Substitutions in a nanobody modelled against an actinomycete glutathione S-transferase

The target is a glutathione S-transferase from Actinomycetes, possibly a single domain of it. Its site is formed mostly by loops, with helix and strand residues alongside. All structures and outcomes described here are computed, and none has been measured.

Target sequence: MTLQHIALESDWQAAQATGTYPISTRGRLIAEEGFMHCSGSPEQRGGVVSRFYADVTEPLLVLTLDEQALAAHGLDVRYEPAVLGGDELFPHVYGGDLPVGCVSQVDPLER

Starting nanobody (VHH): DVQLVESGGGLVQPGGSLRLSCAASGRTSRISLMGWFRQAPGKEREFIGAIFWINNRTYYALSEKGRFTISRDNSKNTLYLQMNSLRPEDTAVYYCAALAARPDGGGLVTYWGQGTLVTVSS

This is the structural model for those sequences.
Amino acid sequence: MTLQHIALESDWQAAQATGTYPISTRGRLIAEEGFMHCSGSPEQRGGVVSRFYADVTEPLLVLTLDEQALAAHGLDVRYEPAVLGGDELFPHVYGGDLPVGCVSQVDPLER
Amino acid sequence: DVQLVESGGGLVQPGGSLRLSCAASGRTSRISLMGWFRQAPGKEREFIGAIFWINNRTYYALSEKGRFTISRDNSKNTLYLQMNSLRPEDTAVYYCAALAARPDGGGLVTYWGQGTLVTVSS
């Protein structure tokens, strides 16, 4: 099971200084949405990039999340709809801003 | 909560055009995307298309190419469905839908309008 989040490089850099990452998706805070948007597969991640990040020119990263670390911090993953017109469910992380220690791997997003 | 009100339905002749509107009110700042569905008598509700609120990108059901266009008014929380070259088989109740974050932070849920009837008949 692969749990991943698309992040601006600048947002991730800032999160390392503060210890928590507060972004749910492009242009929206976790505090505003109530959860963090994630993808459960490379196919879902590719769709998110094309739908939400096609016009973003800043460097993007793929953050891989550690589900055991999430649970240890009281965060929980729920699979829920994120688009209309299909049965596809996306993982959303509930419980507050993301501690940086929950990120197990960081890769540049190639596009 | 988000409230959705459709309007613009009615009787139209085959080959005609009609524009539906959907006004969103309430906690509209939490809308992720809005879209249109329709339900013909005796059939399941069918997705037509949707528009993402942050960047206005649209996507459509594979079956709805070329005749229907989704747009929005950037200054209002209003979604539009432009329907051209209407056929009798387009007769249905048309529903506006919004996928939006719940006020209590409990995730994204779909909010539905009550629908507006479109009848395509000579």

Numbering runs sequentially along each chain and follows no antibody scheme. The site includes a largely hydrophobic loop at P81–G85, a charged stretch at R26–E33, helical R51 and F52 with nearby D55, and a region around F35, R78, E80, H92 and Y94. Each candidate is made from, and compared with, the template, meaning the best design so far.

(1) F52L+G107Y changes the nanobody's F52 in CDR2, which rests on target R51 and F52, and G107 in CDR3, which grazes target F35, E80 and Y94. The result is a large predicted loss. No reliable pose emerges, and neither substitution can be blamed alone.

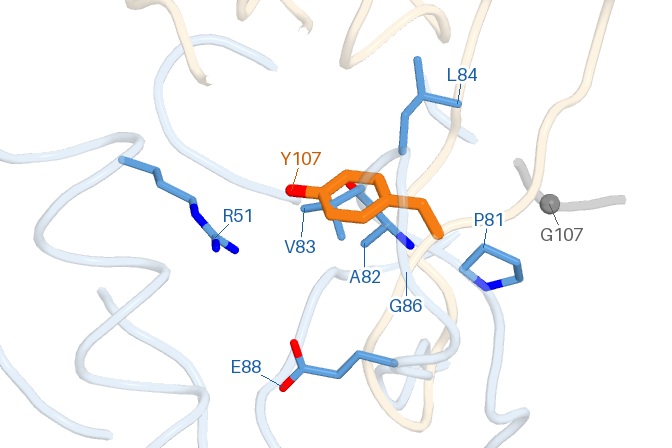
G107Y with target R51, P81–L84 and E88, showing the old side chain in gray, the new one in orange and target residues in blue. Here and below, any dashes link polar atoms that lie close in one sampled model; some don't hold up in repeat predictions, and the text doesn't count them.

(2) F52Y adds a hydroxyl to the same CDR2 ring lying against target R51 and F52. It is computed to be favorable and enters the template. Tyrosine keeps both packing contacts and hydrogen-bonds to R51, probably suiting a patch that is both aromatic and polar.

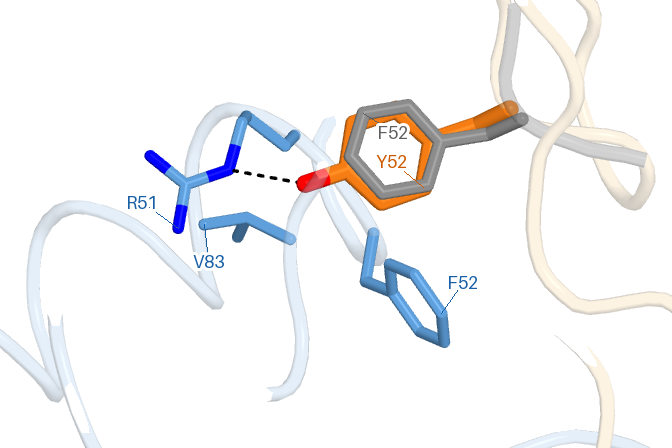
F52Y with target R51, F52 and V83.

(3) A101N replaces a CDR3 alanine in marginal contact with target E33. A predicted loss follows. The asparagine hydrogen-bonds to the E33 backbone and lies against target E33 and F35, so the contacts do not explain the result. Stripping water from the amide may cost more than the bond returns.

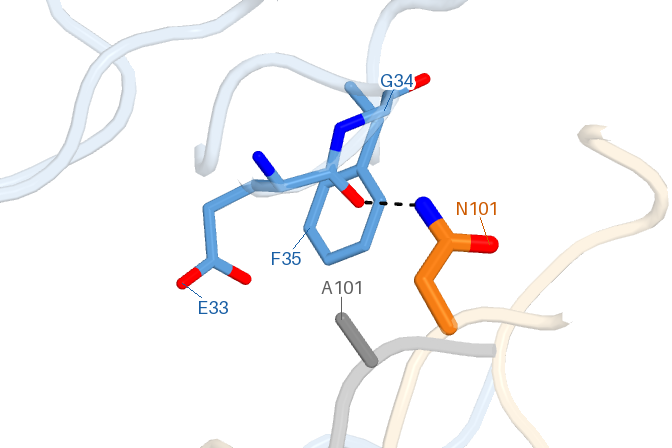
A101N with target E33, G34 and F35.

(4) G106Y puts a ring on a CDR3 glycine that skims target E80 and Y94. The substitution is computed to be unfavorable. Although the tyrosine meets Y94, the loop may depend on a backbone shape that glycine adopts more easily.

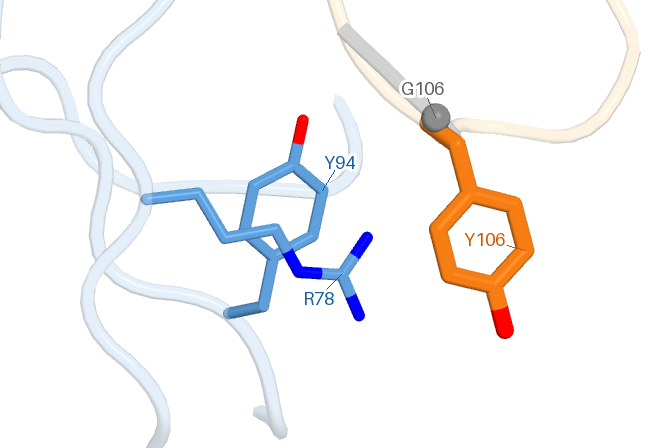
G106Y with target R78 and Y94.

(5) N55L exchanges a CDR2 asparagine that hydrogen-bonds to the backbone of target R51. This brings a predicted loss. Leucine sits against target R26 and F52, while the nanobody's R57 comes close to the similarly charged R26. The missing asparagine bond or the surrounding rearrangement could be responsible.

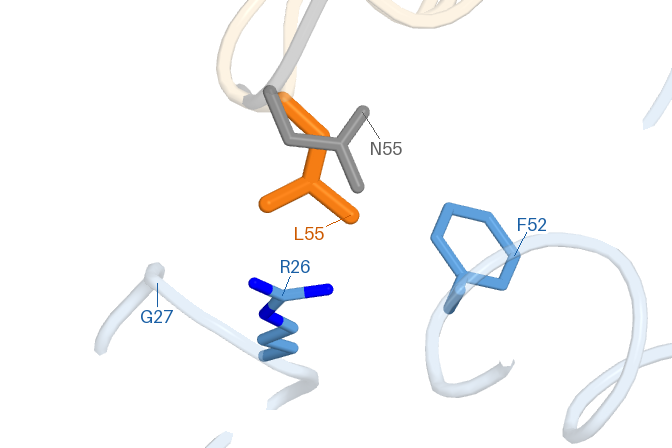
N55L with target R26, G27 and F52.

(6) S29E+A97L alters a CDR1 serine whose backbone hydrogen-bonds to target R28 and a CDR3 alanine that just reaches target L84. The pair is computed to be strongly unfavorable. The nanobody cannot be placed with confidence, so no contacts are available to explain why.

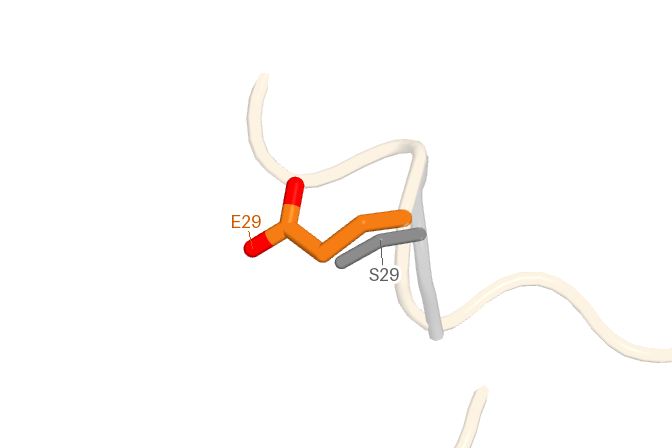
S29E, with no target residue near enough to be drawn.

(7) T110W enlarges a CDR3 threonine at the fringe of target L84. The predicted loss is large. No dependable pose is found, perhaps because the indole crowds the space that receives the target's hydrophobic loop.

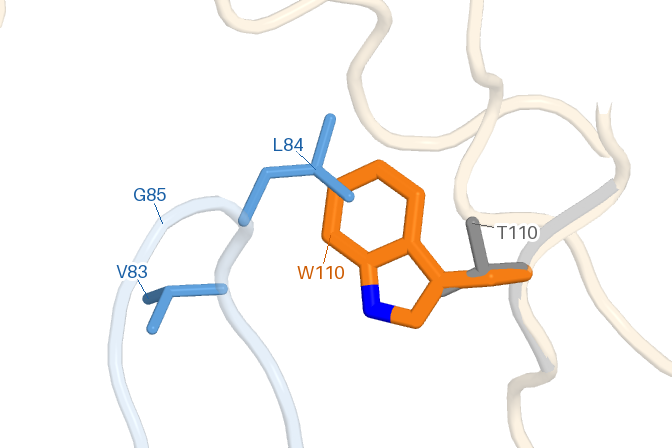
T110W with target V83, L84 and G85.

(8) S32T adds a methyl group to a CDR1 serine that brushes target R28. It yields a predicted gain and joins F52Y in the template. Threonine hydrogen-bonds to R28, and the nanobody's N55 gains a bond to the backbone of target F52. The branched side chain may hold its hydroxyl in a more useful orientation.

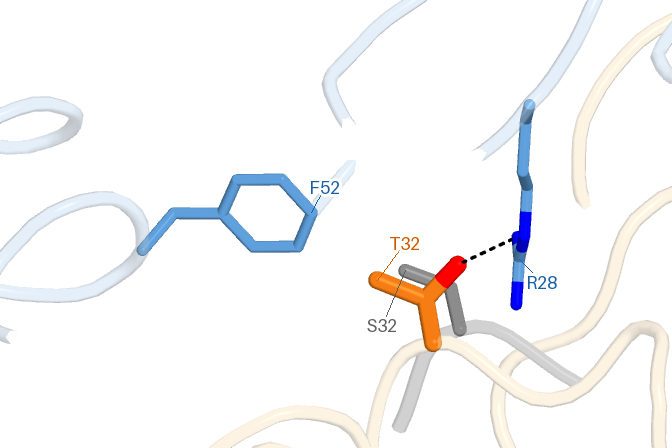
S32T with target R28 and F52.

(9) Y52R+R57S replaces the CDR2 tyrosine resting on target R51 and F52, and an arginine that hydrogen-bonds to the target's S50 backbone and contacts its R51 and A54. Together they are computed to be strongly unfavorable. No credible pose remains. A positive charge beside target R51 is a plausible liability, but the two effects cannot be separated.

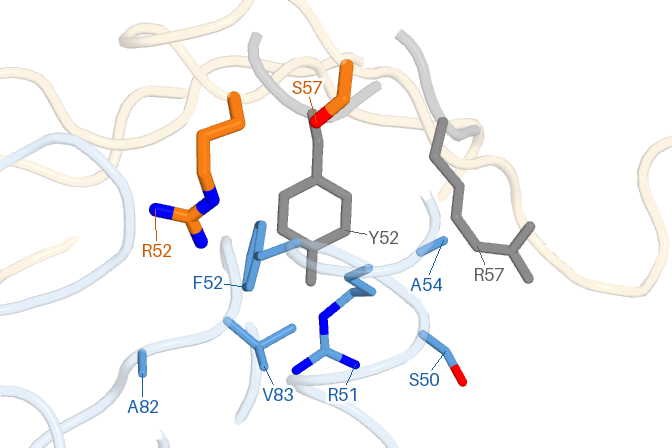
Y52R+R57S with target S50, R51, F52 and A54.

(10) L33S+N55P changes a CDR1 leucine lying on target V83 and L84, and the CDR2 asparagine now hydrogen-bonded to the target's D55 and its R51 and F52 backbone. The outcome is a predicted gain, and both substitutions pass into the template. The pose shifts: serine keeps the V83 and L84 contacts and hydrogen-bonds to the L84 backbone, while proline meets target R28. The nanobody's T32 trades target R28 for E33, and its Y52 reaches target A82 and V83. A better seat on the hydrophobic loop may explain the gain, which belongs to the pair.

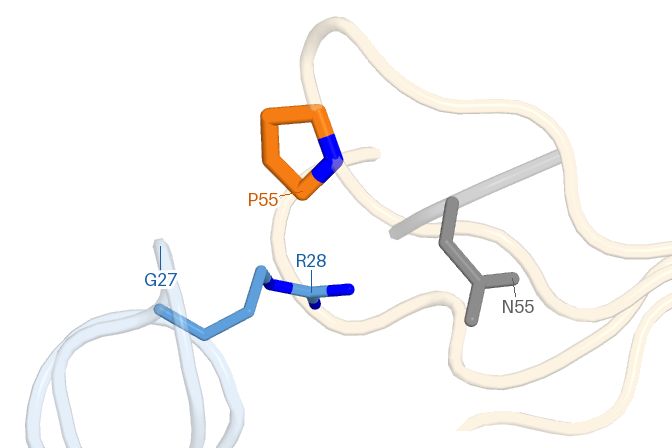
N55P with target G27 and R28.

(11) M34A shortens a CDR1 methionine that has little contact with target L84. A large predicted loss results. Alanine is equally peripheral, but the nanobody's T32, S33 and Y52 lose contacts with target E33, V83 and A82, respectively. This position usually points into the nanobody core, so methionine probably supports the binding loops from within.

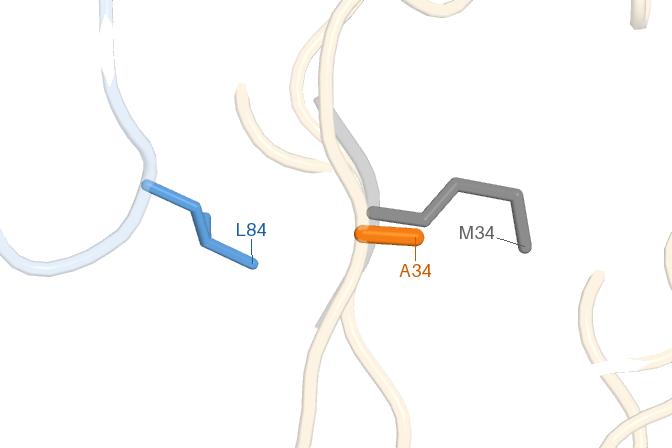
M34A with target L84.

(12) L99V trims a CDR3 leucine nestled against target P81, V83 and L84. It is computed to be strongly unfavorable. Valine reaches only L84, and the hydrogen bonds made by the nanobody's T32 and S33 disappear. Leucine's extra length appears necessary to span this loop.

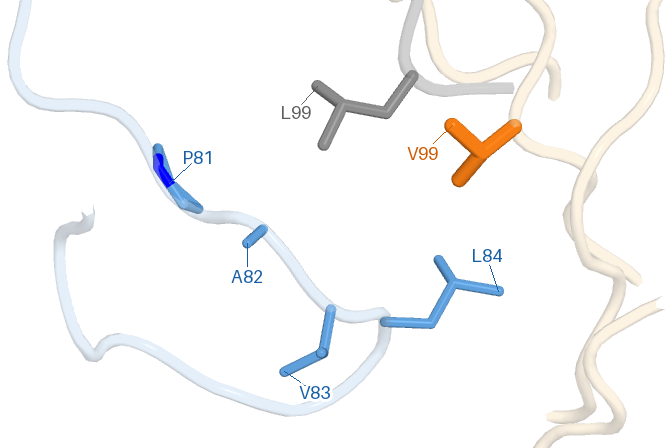
L99V with target P81, A82, V83 and L84.

(13) M34W places a bulky ring at the methionine bordering target L84. This candidate gives a predicted loss. Tryptophan makes no closer contact with L84, and the backbone of the nanobody's W53 loses its bond to target R28. With both smaller and larger residues disfavored, methionine's particular fit seems to matter.

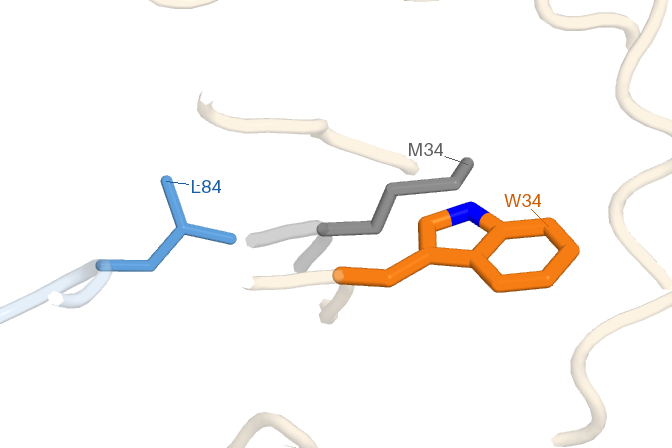
M34W with target L84.

(14) R30Y replaces a CDR1 arginine in loose contact with target R28, E32, E33 and G34. The change is computed to be strongly unfavorable. Tyrosine lies against E32, while the nanobody's T32 and S33 lose their hydrogen bonds. Arginine may complement the two glutamates electrostatically even without close contact.

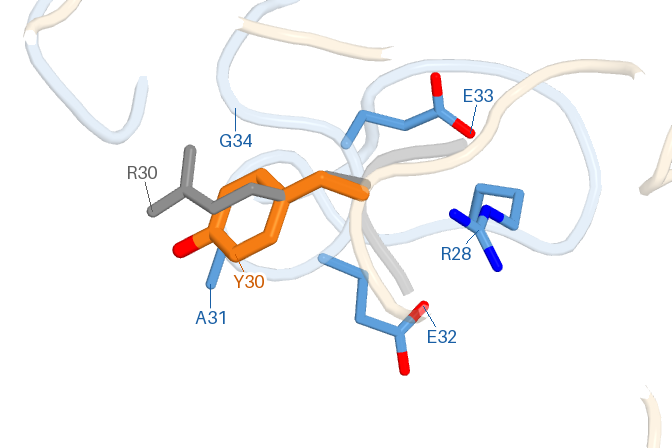
R30Y with target R28, E32, E33 and G34.

(15) R57G+A98L removes a CDR2 arginine that forms a salt bridge with target D55 near target R26, and enlarges a CDR3 alanine grazing target L84. The combination produces a large predicted loss. With no trustworthy pose, a lost salt bridge and crowding at the base of CDR3 both remain possible causes.

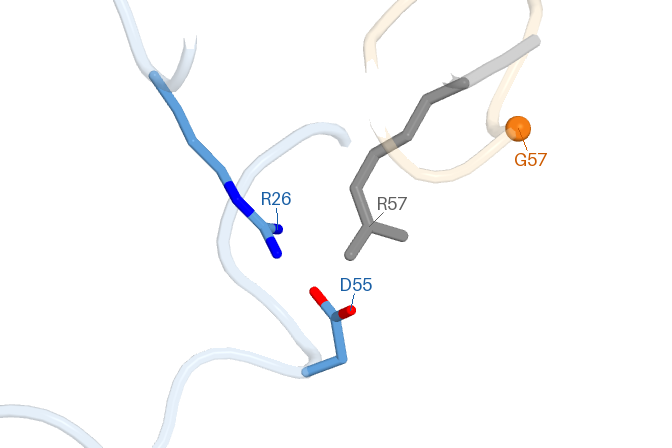
R57G with target R26 and D55.

(16) L108M changes a CDR3 leucine that rests on target F35 and E80 and hydrogen-bonds to E80 through its backbone. It is computed to be unfavorable. Methionine keeps these contacts and adds target H92, though the nanobody's P55 and A61 part from target R28 and V83. The local contacts offer no explanation, but ordering a more flexible side chain may carry a cost.

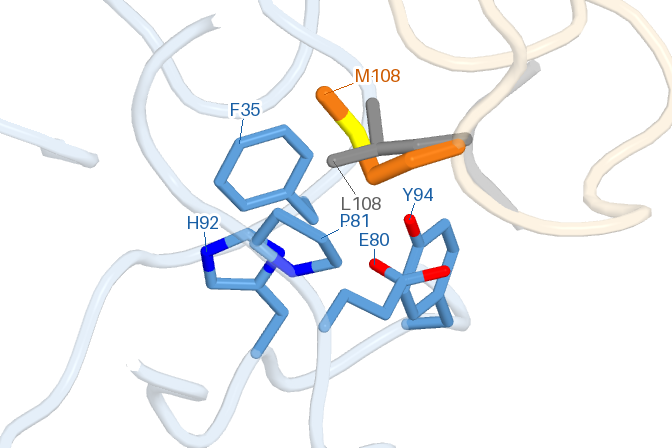
L108M with target F35, E80, H92 and Y94.

The best design overall is candidate 10, carrying S32T+L33S+F52Y+N55P. It represents a large predicted gain over the start, with an interface modelled at moderate confidence.

Final sequence: DVQLVESGGGLVQPGGSLRLSCAASGRTSRITSMGWFRQAPGKEREFIGAIYWIPNRTYYALSEKGRFTISRDNSKNTLYLQMNSLRPEDTAVYYCAALAARPDGGGLVTYWGQGTLVTVSS

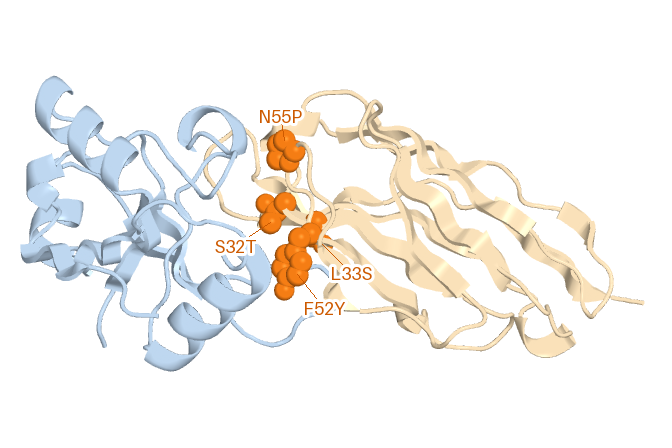
The whole final complex, with the target pale blue, the nanobody pale orange and the side chains that differ from the start as orange spheres.

The predictions favor a binder that encloses the target's P81–G85 loop. Nanobody L99 provides the necessary hydrophobic reach, supported by F47, A50 and A61, while S33 bonds to the loop's backbone. That serine is favored together with P55, and neither is tested alone. At nanobody position 52, tyrosine is preferred, bridging this loop and target R51 and F52, although its bond to R51 does not persist in the final model.

Around this center, the predictions favor polar complementarity: T32 and a positive R30 facing the target's E32–E33 region, and R57 paired with target D55, though the contribution of R57 is never isolated. Near target F35, R78 and E80, they favor keeping the nanobody's small A101, its G106 and its L108, while M34 seems to serve as internal support. They disfavor shortening position 99, resizing 34, placing leucine at 55 or tyrosine at 30, and adding aromatic bulk at 106 or 110. Additional contacts alone do not ensure a predicted gain on this target.